Interviewer: The target is a DUF3775 domain-containing protein from Hyphomicrobiales: MLQDHDDDPVREELGSLISELSVDEQIDLVALTWLGRDDGRAADWDDVREQATYAHNRHTADYLCGNPLLDDHLEAGLDAIGLSCSG

The starting nanobody, numbered sequentially along the chain, is: QVQLQESGGGLVQAGGSLRLSCAASGRTSYLGAMGWFRQAPGKEREFVAAVSLSSGSTYYADSVKGRFTISRDNAKNTVFLQMNSLKPEDTAVYYCAGDSFDYPDEPLFDVPYWGKGTQVTVSS

This is the structural model for those sequences.
Amino acid sequence: MLQDHDDDPVREELGSLISELSVDEQIDLVALTWLGRDDGRAADWDDVREQATYAHNRHTADYLCGNPLLDDHLEAGLDAIGLSCSG
Amino acid sequence: QVQLQESGGGLVQAGGSLRLSCAASGRTSYLGAMGWFRQAPGKEREFVAAVSLSSGSTYYADSVKGRFTISRDNAKNTVFLQMNSLKPEDTAVYYCAGDSFDYPDEPLFDVPYWGKGTQVTVSS
Repeated sequence: MLQDHDDDPVREELGSLISELSVDEQIDLVALTWLGRDDGRAADWDDVREQATYAHNRHTADYLCGNPLLDDHLEAGLDAIGLSCSG
Repeated sequence: QVQLQESGGGLVQAGGSLRLSCAASGRTSYLGAMGWFRQAPGKEREFVAAVSLSSGSTYYADSVKGRFTISRDNAKNTVFLQMNSLKPEDTAVYYCAGDSFDYPDEPLFDVPYWGKGTQVTVSS
């Protein structure tokens, strides 16, 4: 991170939001990201979340923020487990 | 979960060579990096070598550069440590390590997956 005053407020707000999430919430985000990235299905959720739990460490937020496709992966992951608006 | 199984350890004379293998099983599609640590009696576990399973980039501790080579198979579920020009100081239990996150500049930091270890003994 460069300056504490950055003119990209959407990116800064996303980084702050992820850093403020609980451990369980960060794990859920990793699991959703992997589910979406890998074209997973709802039946895969428990397995993917278990793997995200084992992967979690103090760099999880940095890992998520460093993914340029985070929003696409999260959207696909949410859709896979039926949390889209079309529900 | 990921399970890691080492093989290839043993007794070898100084100046000799050994090749260690580590096979990953279980949910290996989520591994991003693998590597090796070692622990001599009475000492802290120390980093030896790592490889990124996505990029293939390799990293070595200064004490083994030029003597040890880490590599991986095409399926990215097995890594190897070729150990040449072995010294008595290389005597240790060698542990395979794995991480779901790929950190090329800080390999295998805060490692979640460990093998049970394989003994390497280098006699003088």

Designer: Every structure and binding outcome here is a prediction, and nothing has been measured.

Interviewer: Does P112M/Y113V, in the nanobody's CDR3, cost us anything in binding?

Designer: Yes, some predicted binding is lost, so the starting design remains the parent. The mutant trades a rigid proline for flexible methionine and an aromatic ring for a small branched group. Neither design settles convincingly on the target, so contacts can't explain the loss.

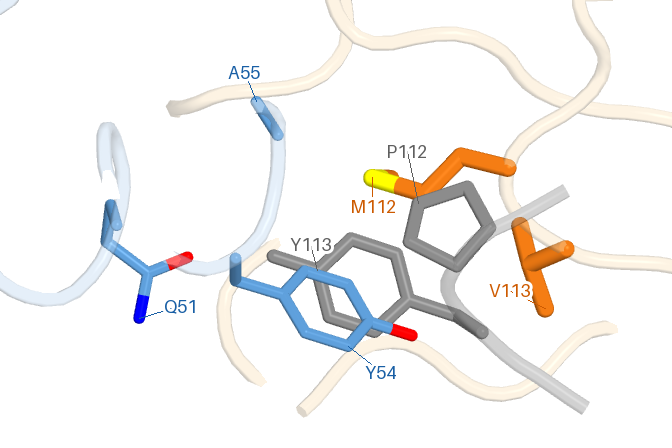
P112M/Y113V near target Q51, Y54 and A55, with old side chains gray, new ones orange and target residues blue. Here and below, any dashes link polar atoms that lie close in one sampled model; only those that persist from model to model count as bonds in the text.

Interviewer: Could Y30S/D110H cost the binder some of its grip?

Designer: Yes, the modelled grip loosens, and we keep the parent. CDR1 loses an aromatic ring and CDR3 a negative charge, but the placement is still too uncertain to blame either.

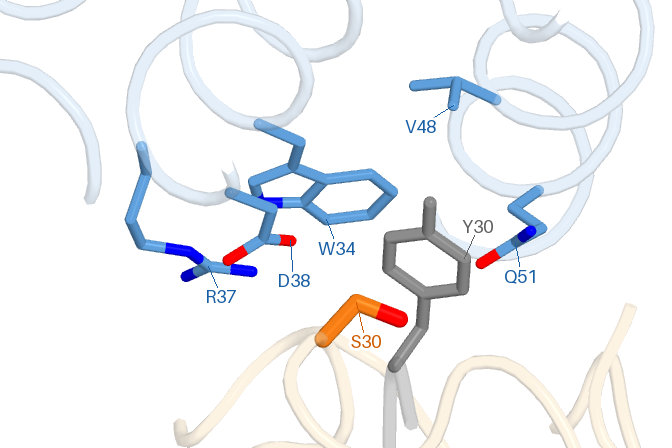
Y30S beside target W34, R37, D38, V48 and Q51.

Interviewer: Does L108R make this binder stickier?

Designer: Yes, it's predicted to be stickier, and it becomes the parent. The nanobody now has a well-defined position, with R108 in CDR3 lying against target H59 and forming a salt bridge to target D62. Leucine can't pair with an acid, so the new charge plausibly helps locate the loop.

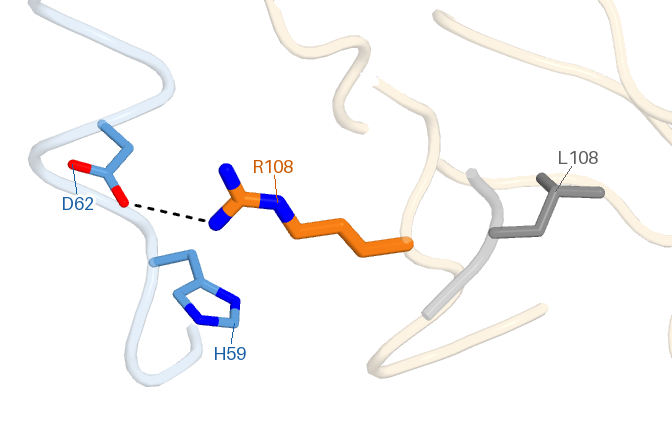
L108R with target H59 and D62, the two designs overlaid.

Interviewer: What's the effect of P107E?

Designer: Negative, as computed, so it isn't kept. The binder's P107 has no lasting contact with the target, yet with glutamate there the whole placement becomes uncertain. An effect on CDR3's shape is possible, but the contacts give no explanation.

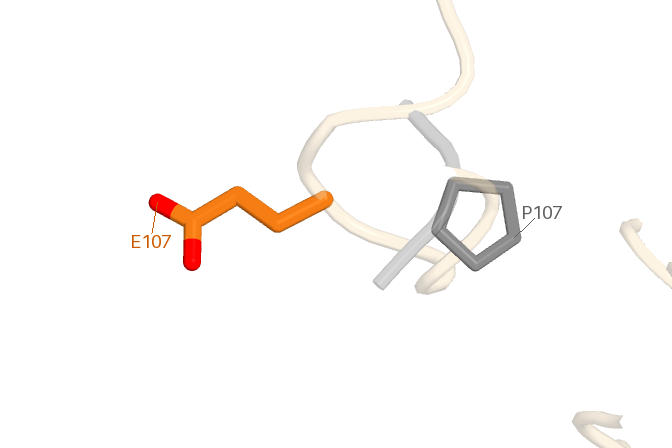
P107E in an overlay of the two designs, with no target residue near enough to draw.

Interviewer: Real talk, is D110S bad news for binding?

Designer: No, the prediction is neutral, and the parent stays. The binder's D110 rests against N57 and hydrogen-bonds to H59, both in a target loop. Serine keeps the N57 contact but loses the bond, which suggests that neither that bond nor the charge is essential.

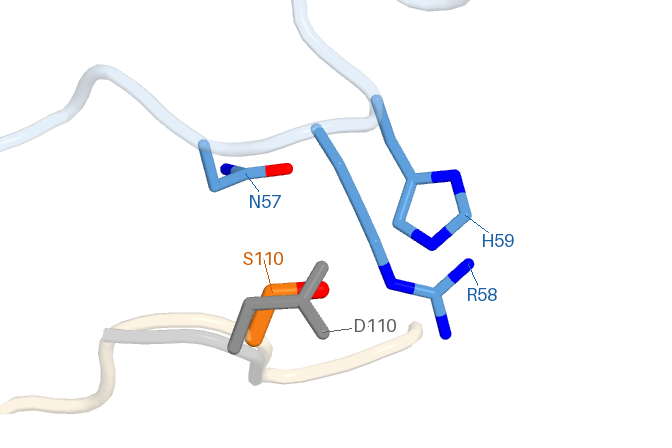
D110S beside target N57, R58 and H59.

Interviewer: Does Y113R cost us anything?

Designer: No, predicted binding holds, though without a gain we keep the parent. The binder's Y113 only grazes Q51 and Y54 on a target helix, and arginine grazes just Y54. There seems to be little contact to lose here.

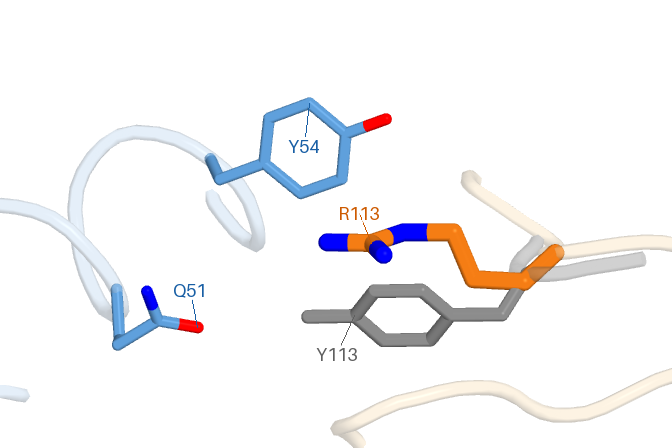
Y113R beside target Q51 and Y54.

Interviewer: Could Y103F weaken the grip?

Designer: Yes, the modelled grip loosens, so it's set aside. This CDR3 ring sits against target H59, D62 and Y63 with or without its hydroxyl. Elsewhere, the binder's Y30 leaves target V48 and its P104 leaves target G66. Meanwhile binder Q1, F101 and D110 gain contacts with target Q51, N57 and R58, respectively. The interface shifts, but that doesn't clearly explain the loss.

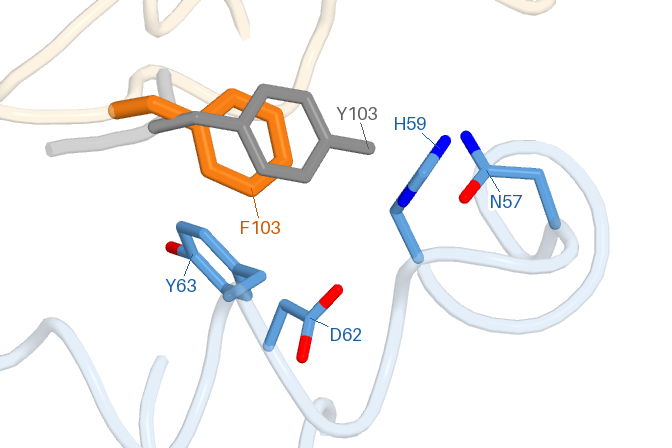
Y103F among target N57, H59, D62 and Y63.

Interviewer: Does D110N make it stickier?

Designer: No, it's predicted to be less sticky, and the parent stands. Asparagine only brushes target N57 and H59, losing aspartate's close contact and hydrogen bond. Serine also gave up the charge and the bond without a penalty, so the looser fit against N57 may be what matters in this parent.

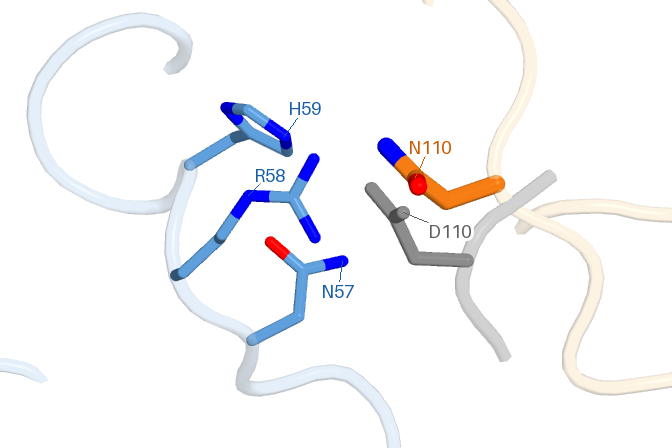
D110N beside target N57, R58 and H59.

Interviewer: What does Y30I/Y103T/D110N do to binding?

Designer: Negative, strongly so in the prediction, and we drop it. The mutant has no reliable placement. In the parent, Y30 lies against target W34, V48 and Q51, while Y103 covers target H59, D62 and Y63. Smaller, branched side chains probably can't replace those broad rings, although the changes come together and D110N already hurts alone.

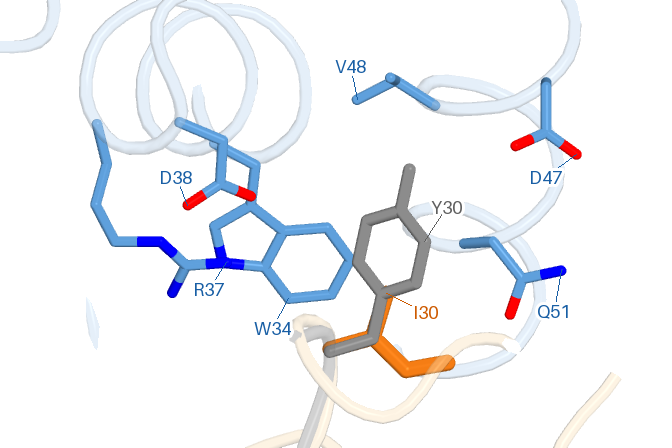
Y30I with target W34, R37, D38, D47, V48 and Q51, the two designs overlaid.

Interviewer: Is P107E/D110N bad news?

Designer: Yes, predicted binding suffers badly, and the parent stays. Each change is unfavorable by itself in this parent. Together they remove a proline's constraint and the aspartate that touches target N57 and H59, and no dependable binding position emerges.

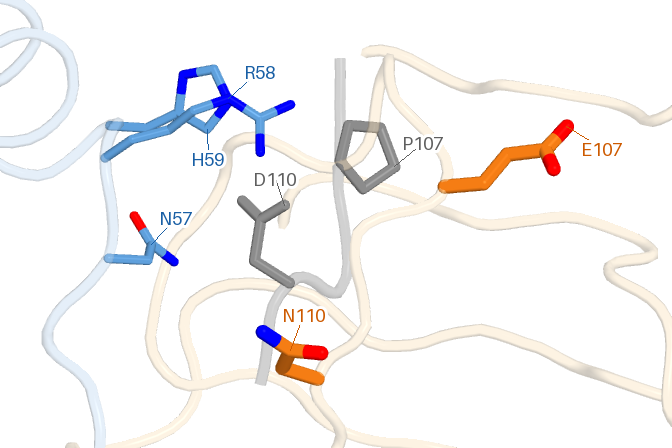
P107E/D110N near target N57, R58 and H59.

Interviewer: Does Y103G/P104D/D110N cost us any binding?

Designer: Yes, a great deal in the model, so it's discarded. The nanobody again lacks a clear placement. Glycine removes the ring that meets target H59, D62 and Y63, and aspartate replaces the proline resting on target G66. Both could make CDR3 floppier, and the acid could be unwelcome near target D62, but their effects can't be separated from each other or from D110N.

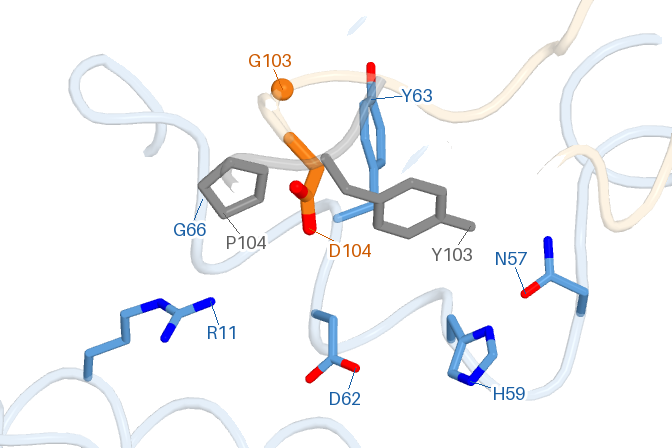
Y103G/P104D with target R11, N57, H59, D62, Y63 and G66, the two designs overlaid.

Interviewer: Could S29R/Y103F/P112L loosen the grip?

Designer: No, the predicted grip tightens, and this is the new parent. In CDR1, S29 only skimmed target R37 and D38, whereas R29 makes a backbone hydrogen bond to R37. L112 lies against target Y54, a good partner for a greasy side chain, where proline had no steady contact. F103 keeps the tyrosine's partners.

The binder's F101 also gains contact with target N57 and H59, and its R108 presses against target D62. Binder Y30, P104 and D110 lose their packing against target V48, G66 and N57, respectively. Since Y103F alone was unfavorable, the other changes probably supply the gain or alter its effect.

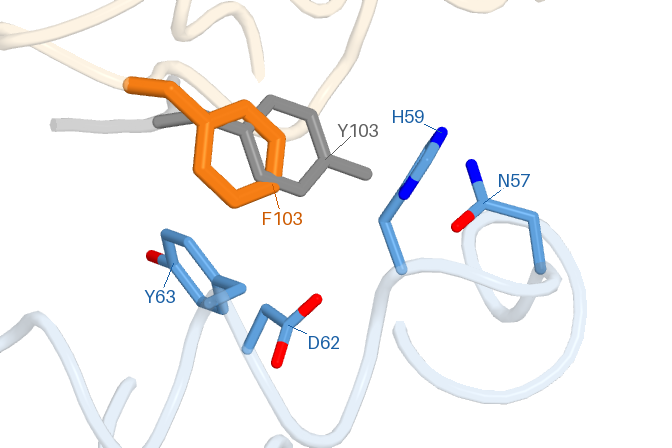
Y103F with target N57, H59, D62 and Y63.

Interviewer: Is the binder stickier with Y30W/S100V?

Designer: No, it's computed to be far less sticky, so we keep the parent. Tryptophan retains tyrosine's contacts with target W34 and Q51, spreads onto L35, D38, D44 and V48, and makes hydrogen bonds to R37 and D47. Valine, in CDR3, adds target Q51 to serine's contacts with W34 and A55. The binder's R27 and R29 gain salt bridges to target E50 and D44.

However, binder R29 swaps its bond to target R37 for one to D38's backbone, and binder F101 pulls away from target N57 and H59. The added bulk may displace CDR3, though we can't say which change is responsible. Touching more of the target needn't mean fitting it better.

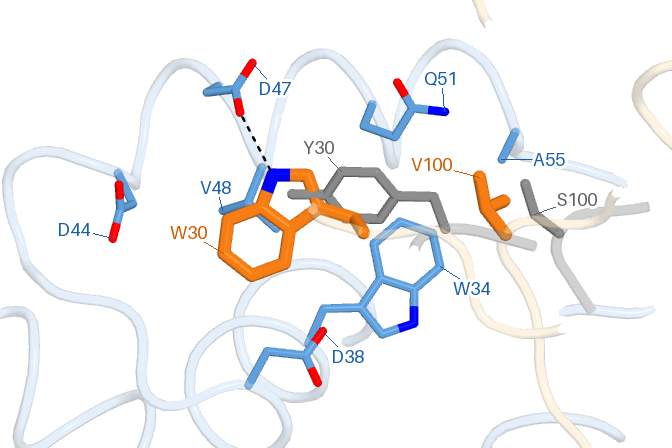
Y30W/S100V among target W34, D38, D44, D47, V48, Q51 and A55.

Interviewer: And the effect of P107E on this parent?

Designer: Positive, with a large predicted gain, and it becomes the parent. Proline had no steady contact, and glutamate only lightly touches target R58 and H59. The binder's D102 now lies against target Y63, while its R108 loses target D62, salt bridge included, and its D110 no longer packs against target H59.

An acid near R58 makes electrostatic sense, but such slight contact hardly explains the gain. The same change hurt before S29R/Y103F/P112L, so I infer that its value depends on how the surrounding loop sits.

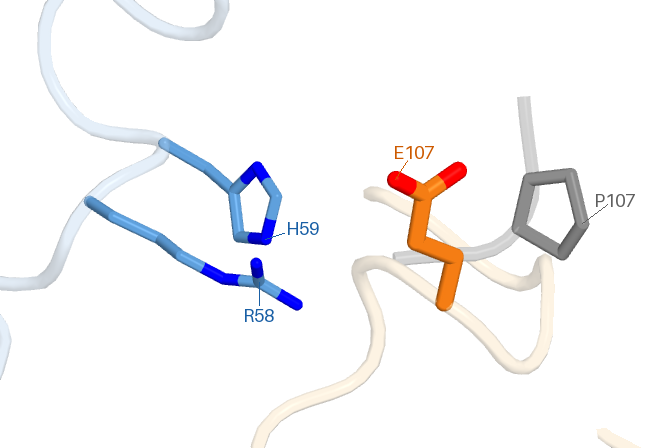
P107E with target R58 and H59, the two designs overlaid.

Interviewer: Honestly, is Y30D/Y113F bad news?

Designer: Yes, modelled binding suffers heavily, and the parent stays. The placement becomes uncertain. The binder's Y113 only grazed target Q51, but its Y30 lay against target W34 and Q51. Aspartate removes that ring and puts a negative charge near target D38 and D47. That makes Y30D the likelier cause, though it isn't isolated.

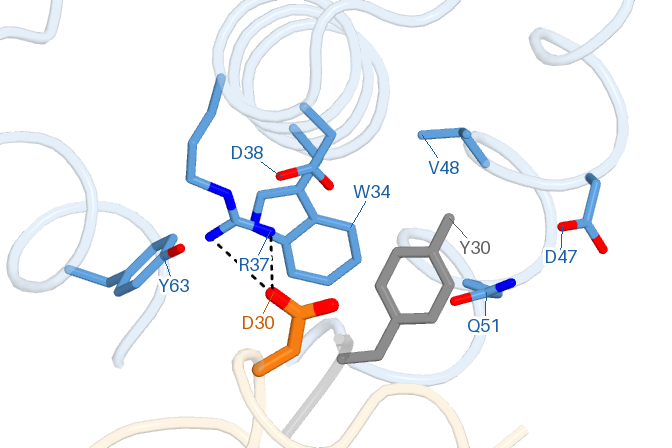
Y30D among target W34, R37, D38, D47, V48, Q51 and Y63.

Interviewer: Does going back with R29S cost us anything?

Designer: No, predicted binding holds, and the parent keeps its arginine. Serine preserves the backbone hydrogen bond to target R37 and adds a hydrogen bond to target D38. A backbone bond needn't depend on a particular side chain, which may be why either residue works.

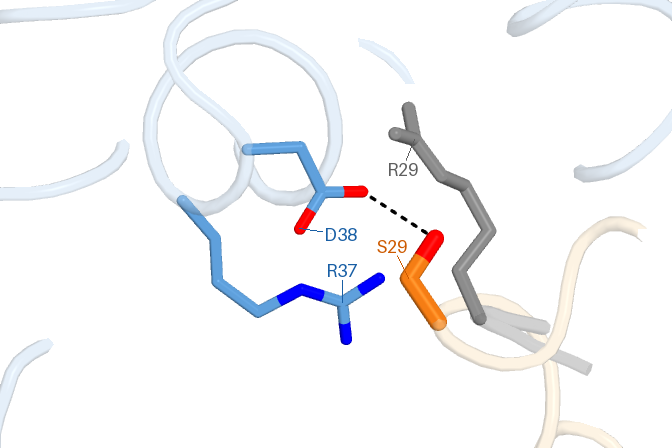
R29S beside target R37 and D38.

Interviewer: Could R27T/D110N cost the binder some grip?

Designer: No, the computed grip tightens, and this mutant is carried forward. In CDR1, R27 had a salt bridge to target D47, while threonine makes no lasting contact. D110 hydrogen-bonded to target N57, while asparagine just brushes A55 and N57. Those losses don't explain a gain. D110N hurt in an earlier parent, so either R27T outweighs it or the altered CDR3 now suits it.

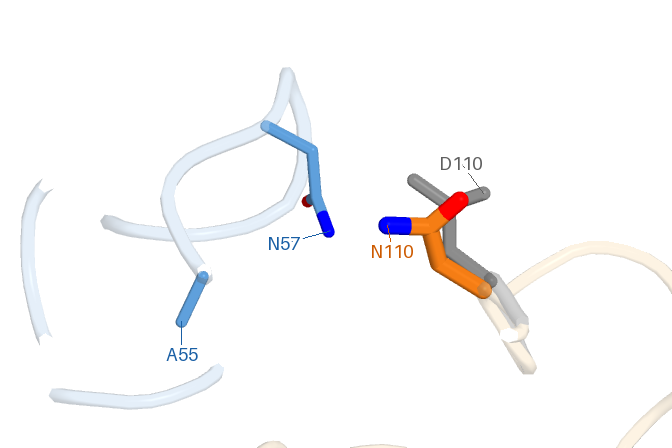
D110N beside target A55 and N57.

Interviewer: Which design comes out best overall?

Designer: That last one, which carries R27T/S29R/Y103F/P107E/L108R/D110N/P112L. It has a confidently modelled interface and far better predicted binding than the start.

Its sequence is: QVQLQESGGGLVQAGGSLRLSCAASGTTRYLGAMGWFRQAPGKEREFVAAVSLSSGSTYYADSVKGRFTISRDNAKNTVFLQMNSLKPEDTAVYYCAGDSFDFPDEERFNVLYWGKGTQVTVSS

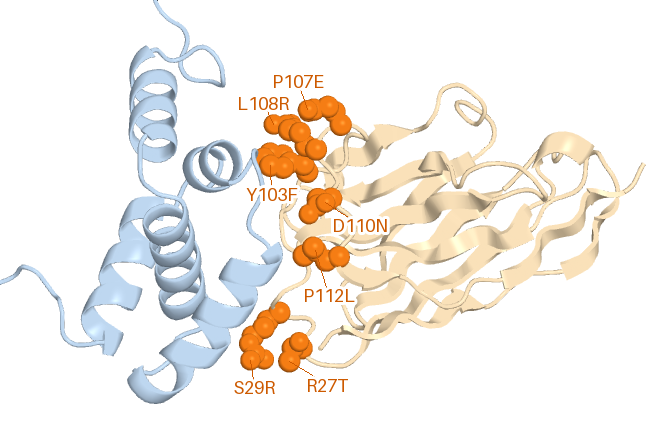
The final complex, with the target pale blue, the binder pale orange and side chains that differ from the start as orange spheres.

Interviewer: What does this target want from a binder?

Designer: The predictions favor aromatic and greasy side chains across its helices and the loop from H56 to H59. The binder's Y30 meets target W34 and Q51, with small S100 also against W34. Binder F101 spans target W34, A55, N57, T60 and Y63, though it was never varied. Binder F103 covers target H59, D62 and Y63, and D102 also touches Y63.

At the edges, the binder's L112 lies on target Y54 and A55, with a backbone bond to Y54, and its Y113 touches Y54 and hydrogen-bonds to Q51. Binder position 29 bonds to target R37 as either arginine or serine. Arginine is favored over leucine at binder 108, against target H59, though its salt bridge doesn't last. Glutamate at 107 and asparagine at 110 appear in improved designs only once the surrounding sequence has changed.

The models argue against removing the rings at binder positions 30 and 103, or enlarging 30 and 100 together, though that evidence comes from combined changes. They also caution against chasing salt bridges or extra contacts for their own sake, since how CDR3 sits as a whole seems to matter more.